Interviewer: What is the target, and where does the binder sit on it?

Designer: It is bacterioferritin, a bacterial iron-storage protein. A 67-residue helical minibinder lies against a largely hydrophobic helical surface and a neighboring loop. All structures and binding effects here are computed estimates, with no experimental test behind them.

Interviewer: The target sequence is: MGQLQPPKEPYNLDVIKQQARQSIEQGAVTQDYPLNVEEACRHLNTALATEIMCVLRYKHHQIIAKGIDAPQVVAEFAEHAADEERHMMMLAERINLLGGNPDFNPGTVIERTATEFGSGDNIYQLIEDDLVAERIAIMVYRELIEWFGAKDPTTRRMLEEILKDEEDHADDLSDLLKKNKKNIEKL

The starting binder is: QFPFDRDAAFEVFAQALEEFKRSARNGNDAAQPKFFRTFIRALDRLAENGDPDLADELLRRFFDALS

Modelled complex:
């Protein structure tokens, strides 16, 4: 038996100490941040625009569904809108921490407008339109989670939390569709 | 005496829009979250009334203001 070597350290502390003083004005974004920060913030700003649209869509549907006497559906839309507003702030806070500027102007990303808000004239169509939007969000967040990957685990964890909420929303909307399809069929 | 006040909802939106426009001209992005939150409060007031025509109009004005 030769001599055993101690385990290799997972980091070089002298290098870390030297890097810690570089670019100190960037705060929590250390010199070794492995992604392009501008690109990361652009992707998060696209997600922010998507969340803004989701808040507006749910609020609109909450308003017009109320006029057709559907209190349970209105309550679900209001709950989902509150979650989307929280997601907006999570994204905005992360963009700000990375040194970007949160962009609450959805116009450059969202070119389709009020036509999607005025398409449904019954509660079943409102629920279906929201479920389609949630399914799109689910797919987009999965792509973003992969893009940030292991290189920014804090952003990935945030996106995973949002994805879980969107999946819960889709499940809730699917249940509402089944309930409201039966009501329409009795007519 | 608390009927829904349509004019009050549009006045809140109009004030928020002017603050947003002023901030945009001055390059101050910090006002954008306040504008959006004020707009959401206006929508909440419309939700209490259940007036879909007003909701469509307010949303149209919001998207026009941001385009």

How do they meet?

Designer: Mainly through the binder's second and third helices. Its Phe36, Leu59, Phe62 and Phe63 gather around target Leu56, and its Gln32 and Pro33 rest on target Phe104 in the loop. Binder Asp44 forms a salt bridge with target Lys59, while binder Asp56 hydrogen-bonds to target His60.

Interviewer: The first trial changes binder proline 52 to valine, in the third helix. What happens?

Designer: Predicted affinity increases. The proline has no steady contact with the target, whereas valine packs against target Ile63 and Ile64, and binder Ala47 now reaches target Gln62. A branched hydrophobic side chain plausibly suits those isoleucines. This becomes the current lead, against which the next trial is judged.

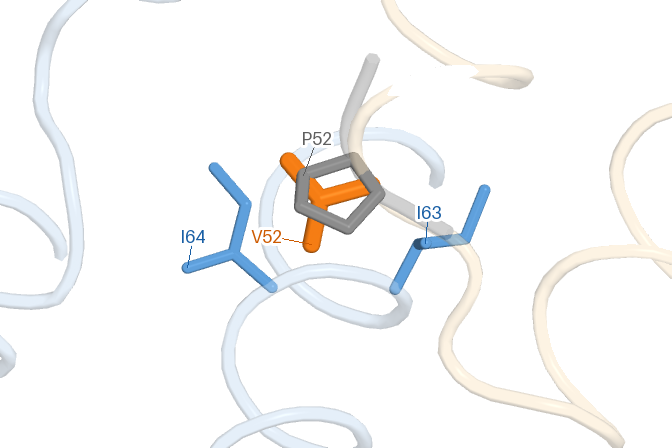
Binder proline 52 to valine beside target Ile63 and Ile64, with the old side chain gray, the new one orange and target residues blue. The close-ups each come from a single predicted structure, whose polar contacts are dashed; the text follows the consensus of the predictions, so the two can differ.

Interviewer: What about proline 33 to aspartate, in the second helix?

Designer: Predicted affinity decreases sharply. Pro33 rests on target Phe104, and with aspartate the binder has no reliably modeled position. Putting a charge against an aromatic ring probably costs hydration without offering anything in return. The proline stays.

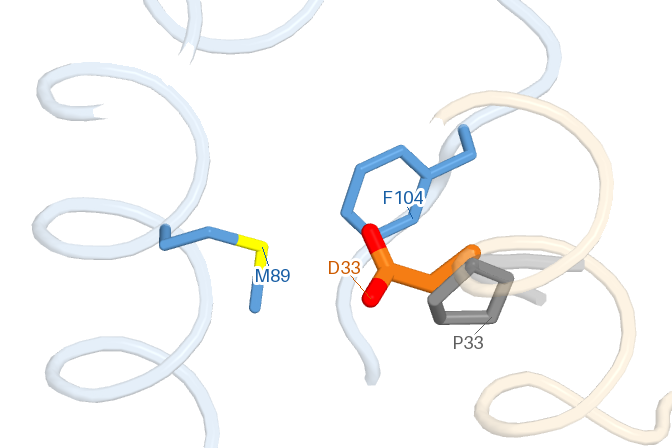
Binder proline 33 to aspartate, overlaid on the earlier pose, with target Met89 and Phe104.

Interviewer: And leucine 43 to alanine together with alanine 55 to phenylalanine?

Designer: The pair is predicted to be harmful. In the current lead, binder Leu43 lies along target Lys59 and binder Ala55 against target Ile63. The variant's placement is uncertain. One substitution may leave a gap and the other may crowd its neighbors, but this trial cannot separate them. Neither is kept.

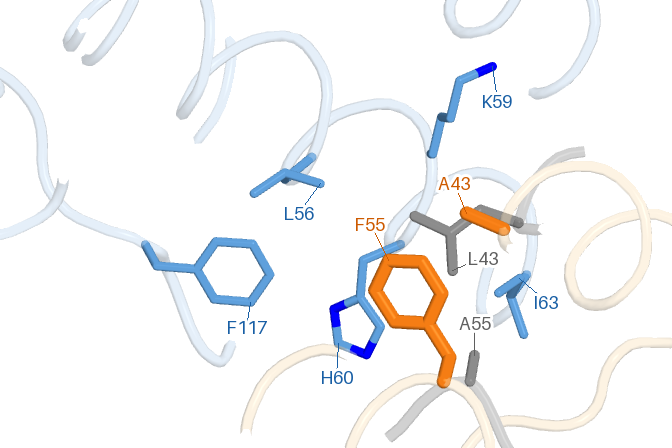
Binder leucine 43 to alanine and alanine 55 to phenylalanine, with target Leu56, Lys59, His60, Ile63 and Phe117.

Interviewer: How does phenylalanine 62 to lysine fare, in the third helix?

Designer: It is predicted to be very harmful and is discarded. The ring normally covers target Leu56, and no dependable complex emerges with lysine. A flexible, charged side chain is likely a poor cover for that hydrophobic spot.

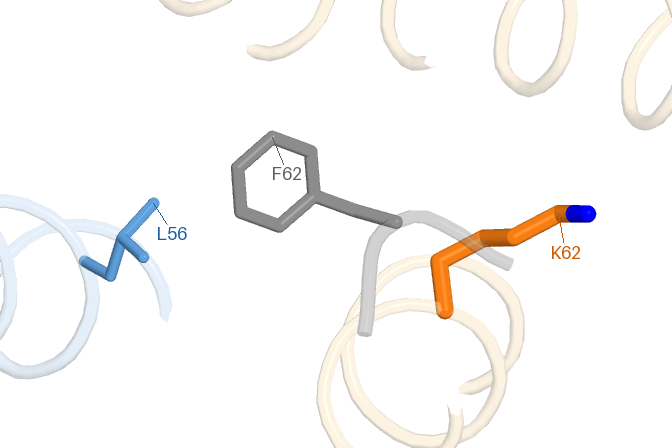
Binder phenylalanine 62 to lysine, with target Leu56.

Interviewer: And leucine 59 to tyrosine, a turn earlier on that helix?

Designer: Predicted affinity decreases, so leucine remains. It nestles among target Leu56, His60 and Phe117, while the tyrosine variant cannot be placed with confidence. The space may be too tight for a rigid ring, or lack a partner for its hydroxyl.

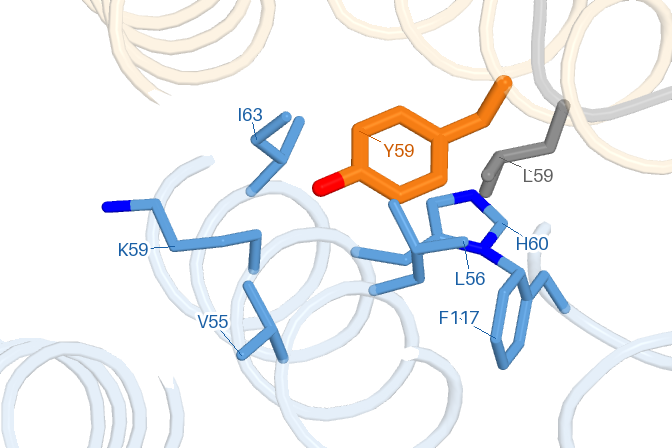
Binder leucine 59 to tyrosine, with nearby target residues including Leu56, His60 and Phe117.

Interviewer: Suppose leucine 43 goes to phenylalanine and aspartate 44 to arginine?

Designer: There is a large decrease in predicted affinity. Both original residues engage target Lys59, the leucine through packing and the aspartate through charge, and the variant has no trustworthy binding arrangement. Arginine could repel the lysine and phenylalanine could be too bulky, though their shares are unknown. Both are dropped.

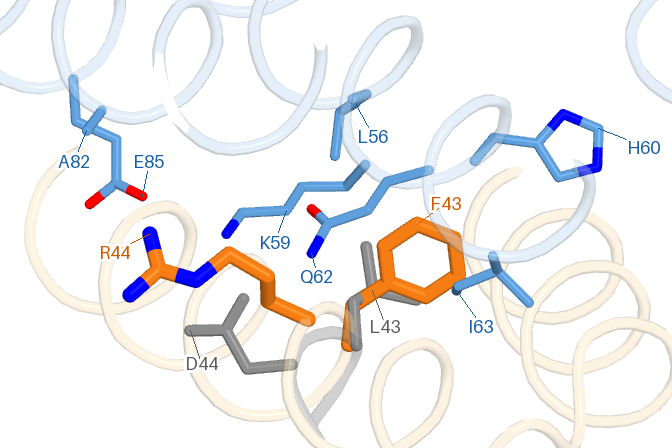
Binder leucine 43 to phenylalanine and aspartate 44 to arginine, overlaid on the earlier pose, with target residues including Lys59, Ile63 and Glu85.

Interviewer: What does glycine 50 to alanine do, in the loop between those helices?

Designer: That substitution is predicted to be harmful and is not kept. Glycine only grazes target Ile63, Lys66 and Gly67, and alanine makes no steady contact. The backbones of binder Ala47 and Glu48 gain hydrogen bonds to target Lys66, but Ala47 leaves target Gln62, and binder Leu59 loses target Leu56 and Phe117. Perhaps the turn needs glycine's backbone freedom to seat the helices.

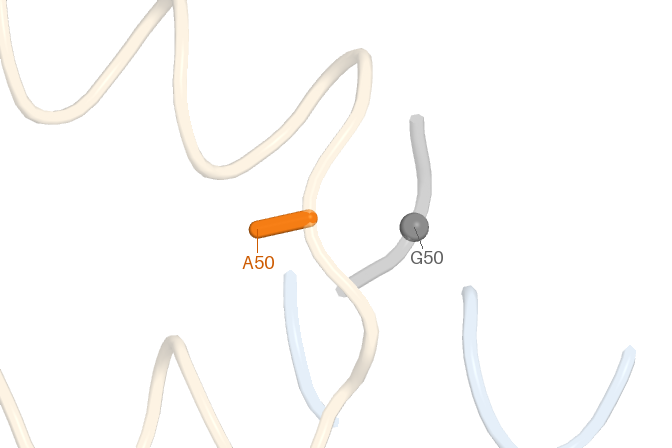
Binder glycine 50 to alanine, with the earlier binder overlaid on the new pose and no target residue close enough to draw.

Interviewer: What about leucine 43 to alanine by itself?

Designer: Predicted affinity decreases greatly. With the leucine that lies along target Lys59 cut short, the complex is no longer modeled convincingly. Lysine's long hydrocarbon stem offers a packing surface that alanine probably cannot reach. The loss is milder when binder Phe55 accompanies this substitution, for reasons the contacts do not reveal. Leu43 stays.

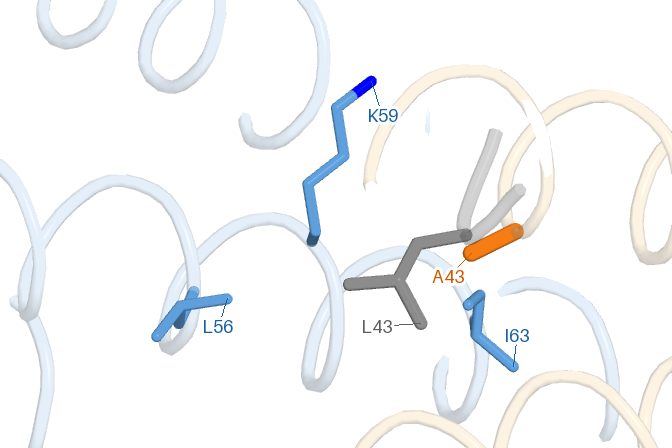
Binder leucine 43 to alanine, with target Leu56, Lys59 and Ile63.

Interviewer: And aspartate 44 to tyrosine with phenylalanine 63 to leucine?

Designer: Together they are predicted to be very harmful, and the current lead stands. Tyrosine removes the charge that pairs with target Lys59, while leucine shrinks a side chain spanning target Met53, Leu56 and Phe117. With no reliable model of this complex, either could be responsible.

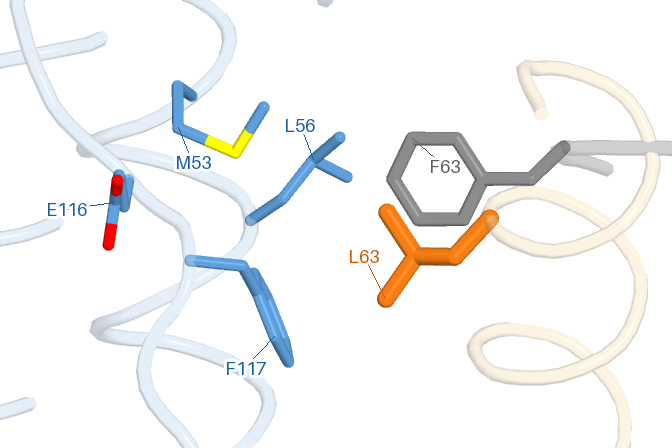
Binder phenylalanine 63 to leucine, with target Met53, Leu56, Glu116 and Phe117.

Interviewer: How about aspartate 44 to proline alone?

Designer: Predicted affinity decreases steeply, so it is set aside. Proline cannot form the salt bridge to target Lys59, and the binder finds no settled placement. Every replacement tried here removes the negative charge, which suggests that it matters, although proline may also distort the helix.

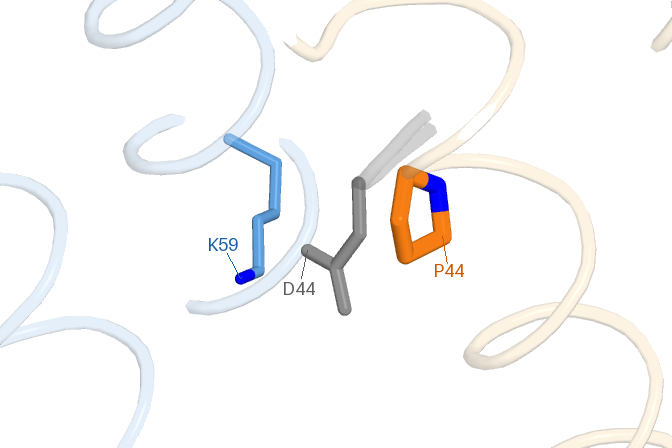
Binder aspartate 44 to proline, overlaid on the earlier pose, with target Lys59.

Interviewer: What comes of alanine 24 to leucine, in the first helix, with proline 33 to alanine?

Designer: A large increase in predicted affinity. Ala24 has no steady target contact, but leucine reaches target Asn105, and Ala33 keeps the proline's contact with target Phe104. Binder Asp29 gains target Pro102 and binder Ile40 gains target Glu85, while binder Phe36 lets go of target Val55 and Leu56.

The binder seems to settle more fully against the target loop, and alanine, unlike aspartate, keeps position 33 nonpolar. Neither substitution can be credited alone, and both join Val52 in the current lead.

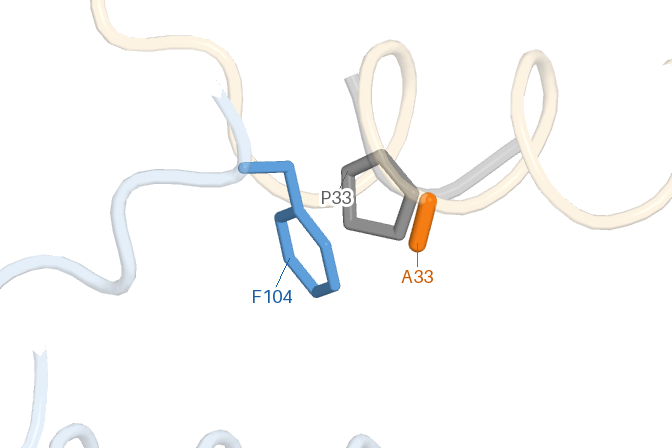
Binder proline 33 to alanine, with target Phe104.

Interviewer: And aspartate 29 to serine, at the start of the second helix?

Designer: It is predicted to be helpful. Aspartate simply rests against target Pro102. Serine keeps that contact and adds hydrogen bonds to target Asn101 and the backbone of Pro102. Its small hydroxyl can donate a hydrogen bond, which a charged aspartate side chain cannot, and that probably suits this loop. Ser29 is carried forward.

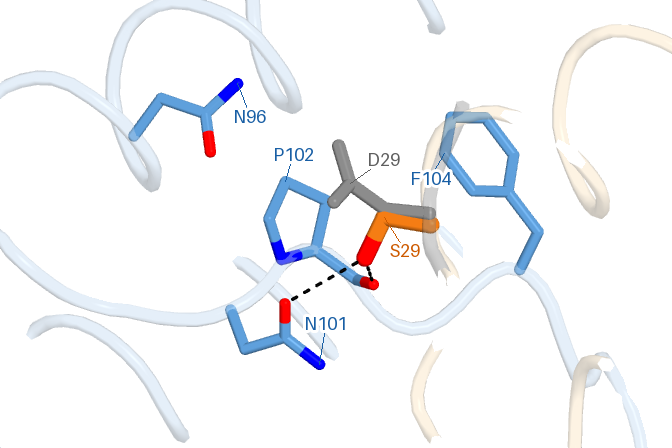
Binder aspartate 29 to serine, with target Asn96, Asn101, Pro102 and Phe104.

Interviewer: What about phenylalanine 35 to tyrosine, on the same helix?

Designer: Predicted affinity decreases, and phenylalanine stays. Neither ring contacts the target steadily. Elsewhere, binder Phe20, Ala33 and Phe36 pick up target Phe104, Met89 and Val55, respectively. Binder Gly27 loses its backbone hydrogen bond to target Asn101, and binder Ile40 and Leu46 part from target Glu85 and Ile63. The hydroxyl may disturb the binder's own packing, but the contacts leave the cause open.

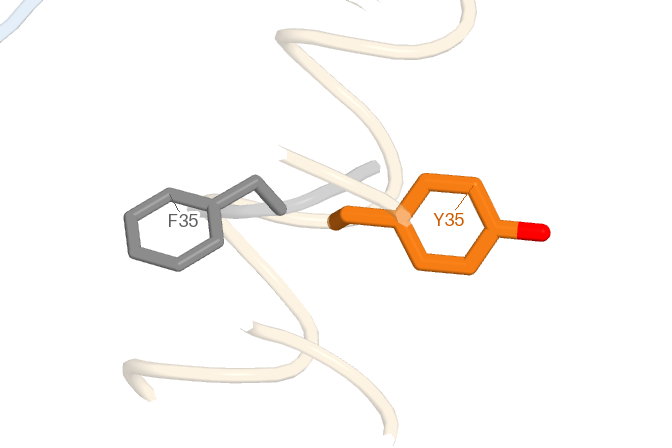
Binder phenylalanine 35 to tyrosine, with no target residue close enough to draw.

Interviewer: And phenylalanine 63 to leucine on its own?

Designer: This is predicted to be very harmful and is not adopted. In the current lead, the ring spans target Met53, Ile110 and Phe117. Leucine merely brushes Met53, and binder Leu46 also loses target Ile63. Being hydrophobic is apparently not enough without the ring's reach, which also fits the earlier pair containing this substitution.

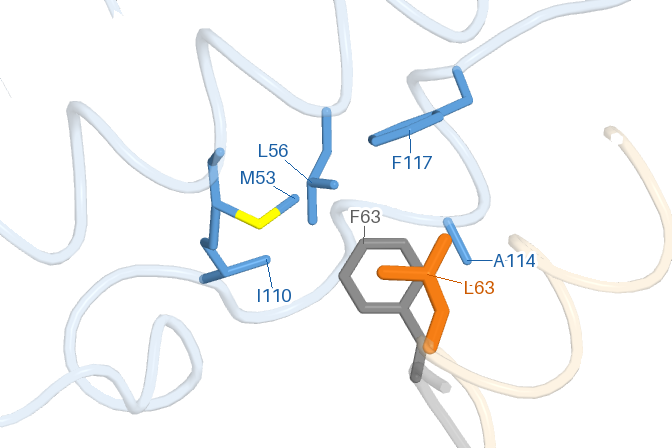
Binder phenylalanine 63 to leucine, with target residues including Met53, Ile110 and Phe117.

Interviewer: How do glutamine 15 to arginine and alanine 16 to isoleucine fare, in the first helix?

Designer: Predicted affinity decreases substantially, and neither is kept. These positions have no steady target contact before or after. The contacts gained with Tyr35 reappear, while binder Phe36, Ile40 and Leu43 lose target Phe104, Glu85 and Lys59, respectively. A shift within the helical bundle is possible, but the contacts do not identify which substitution matters.

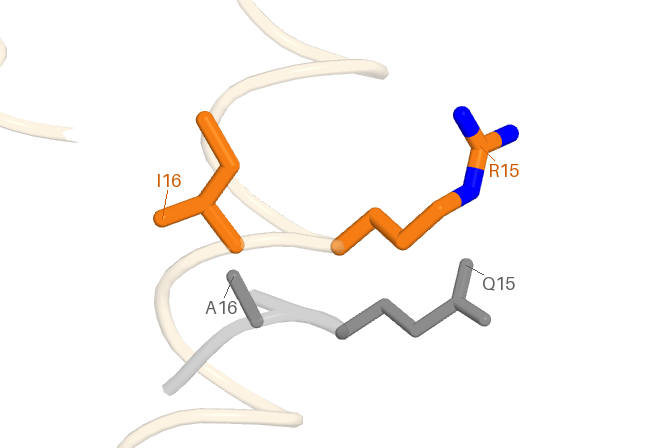
Binder glutamine 15 to arginine and alanine 16 to isoleucine, with no target residue close enough to draw.

Interviewer: Which design is best overall?

Designer: The one combining alanine 24 to leucine, aspartate 29 to serine, proline 33 to alanine and proline 52 to valine. Its predicted affinity is far above the starting binder's, and its interface is confidently modeled.

Its sequence is: QFPFDRDAAFEVFAQALEEFKRSLRNGNSAAQAKFFRTFIRALDRLAENGDVDLADELLRRFFDALS

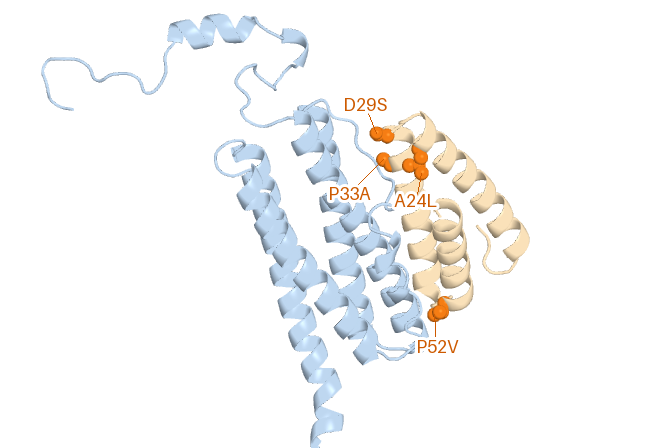
The whole final complex, with the target pale blue, the binder pale orange and side chains that differ from the start as orange spheres.

Interviewer: So what does this target want from a binder?

Designer: Along the target's helices, the predictions favor well-fitted hydrophobic side chains: binder Val52 against target Ile63 and Ile64, Leu59 and Phe62 over target Leu56, and the ring of Phe63 reaching target Met53, Ile110 and Phe117. Target Lys59 appears to want both a leucine along its stem, from binder position 43, and a negative charge at its tip, from position 44.

At the target loop, they favor a small hydrogen-bonding residue at binder position 29, with Leu24 and a small nonpolar residue at 33 supported as a pair. They argue against charge at binder positions 33 and 62, shrinking 43 or 63, tyrosine at 59 and proline at 44. They also favor keeping binder Gly50, Phe35 and the Gln15 and Ala16 pair, which seem to support the interface with little or no direct contact.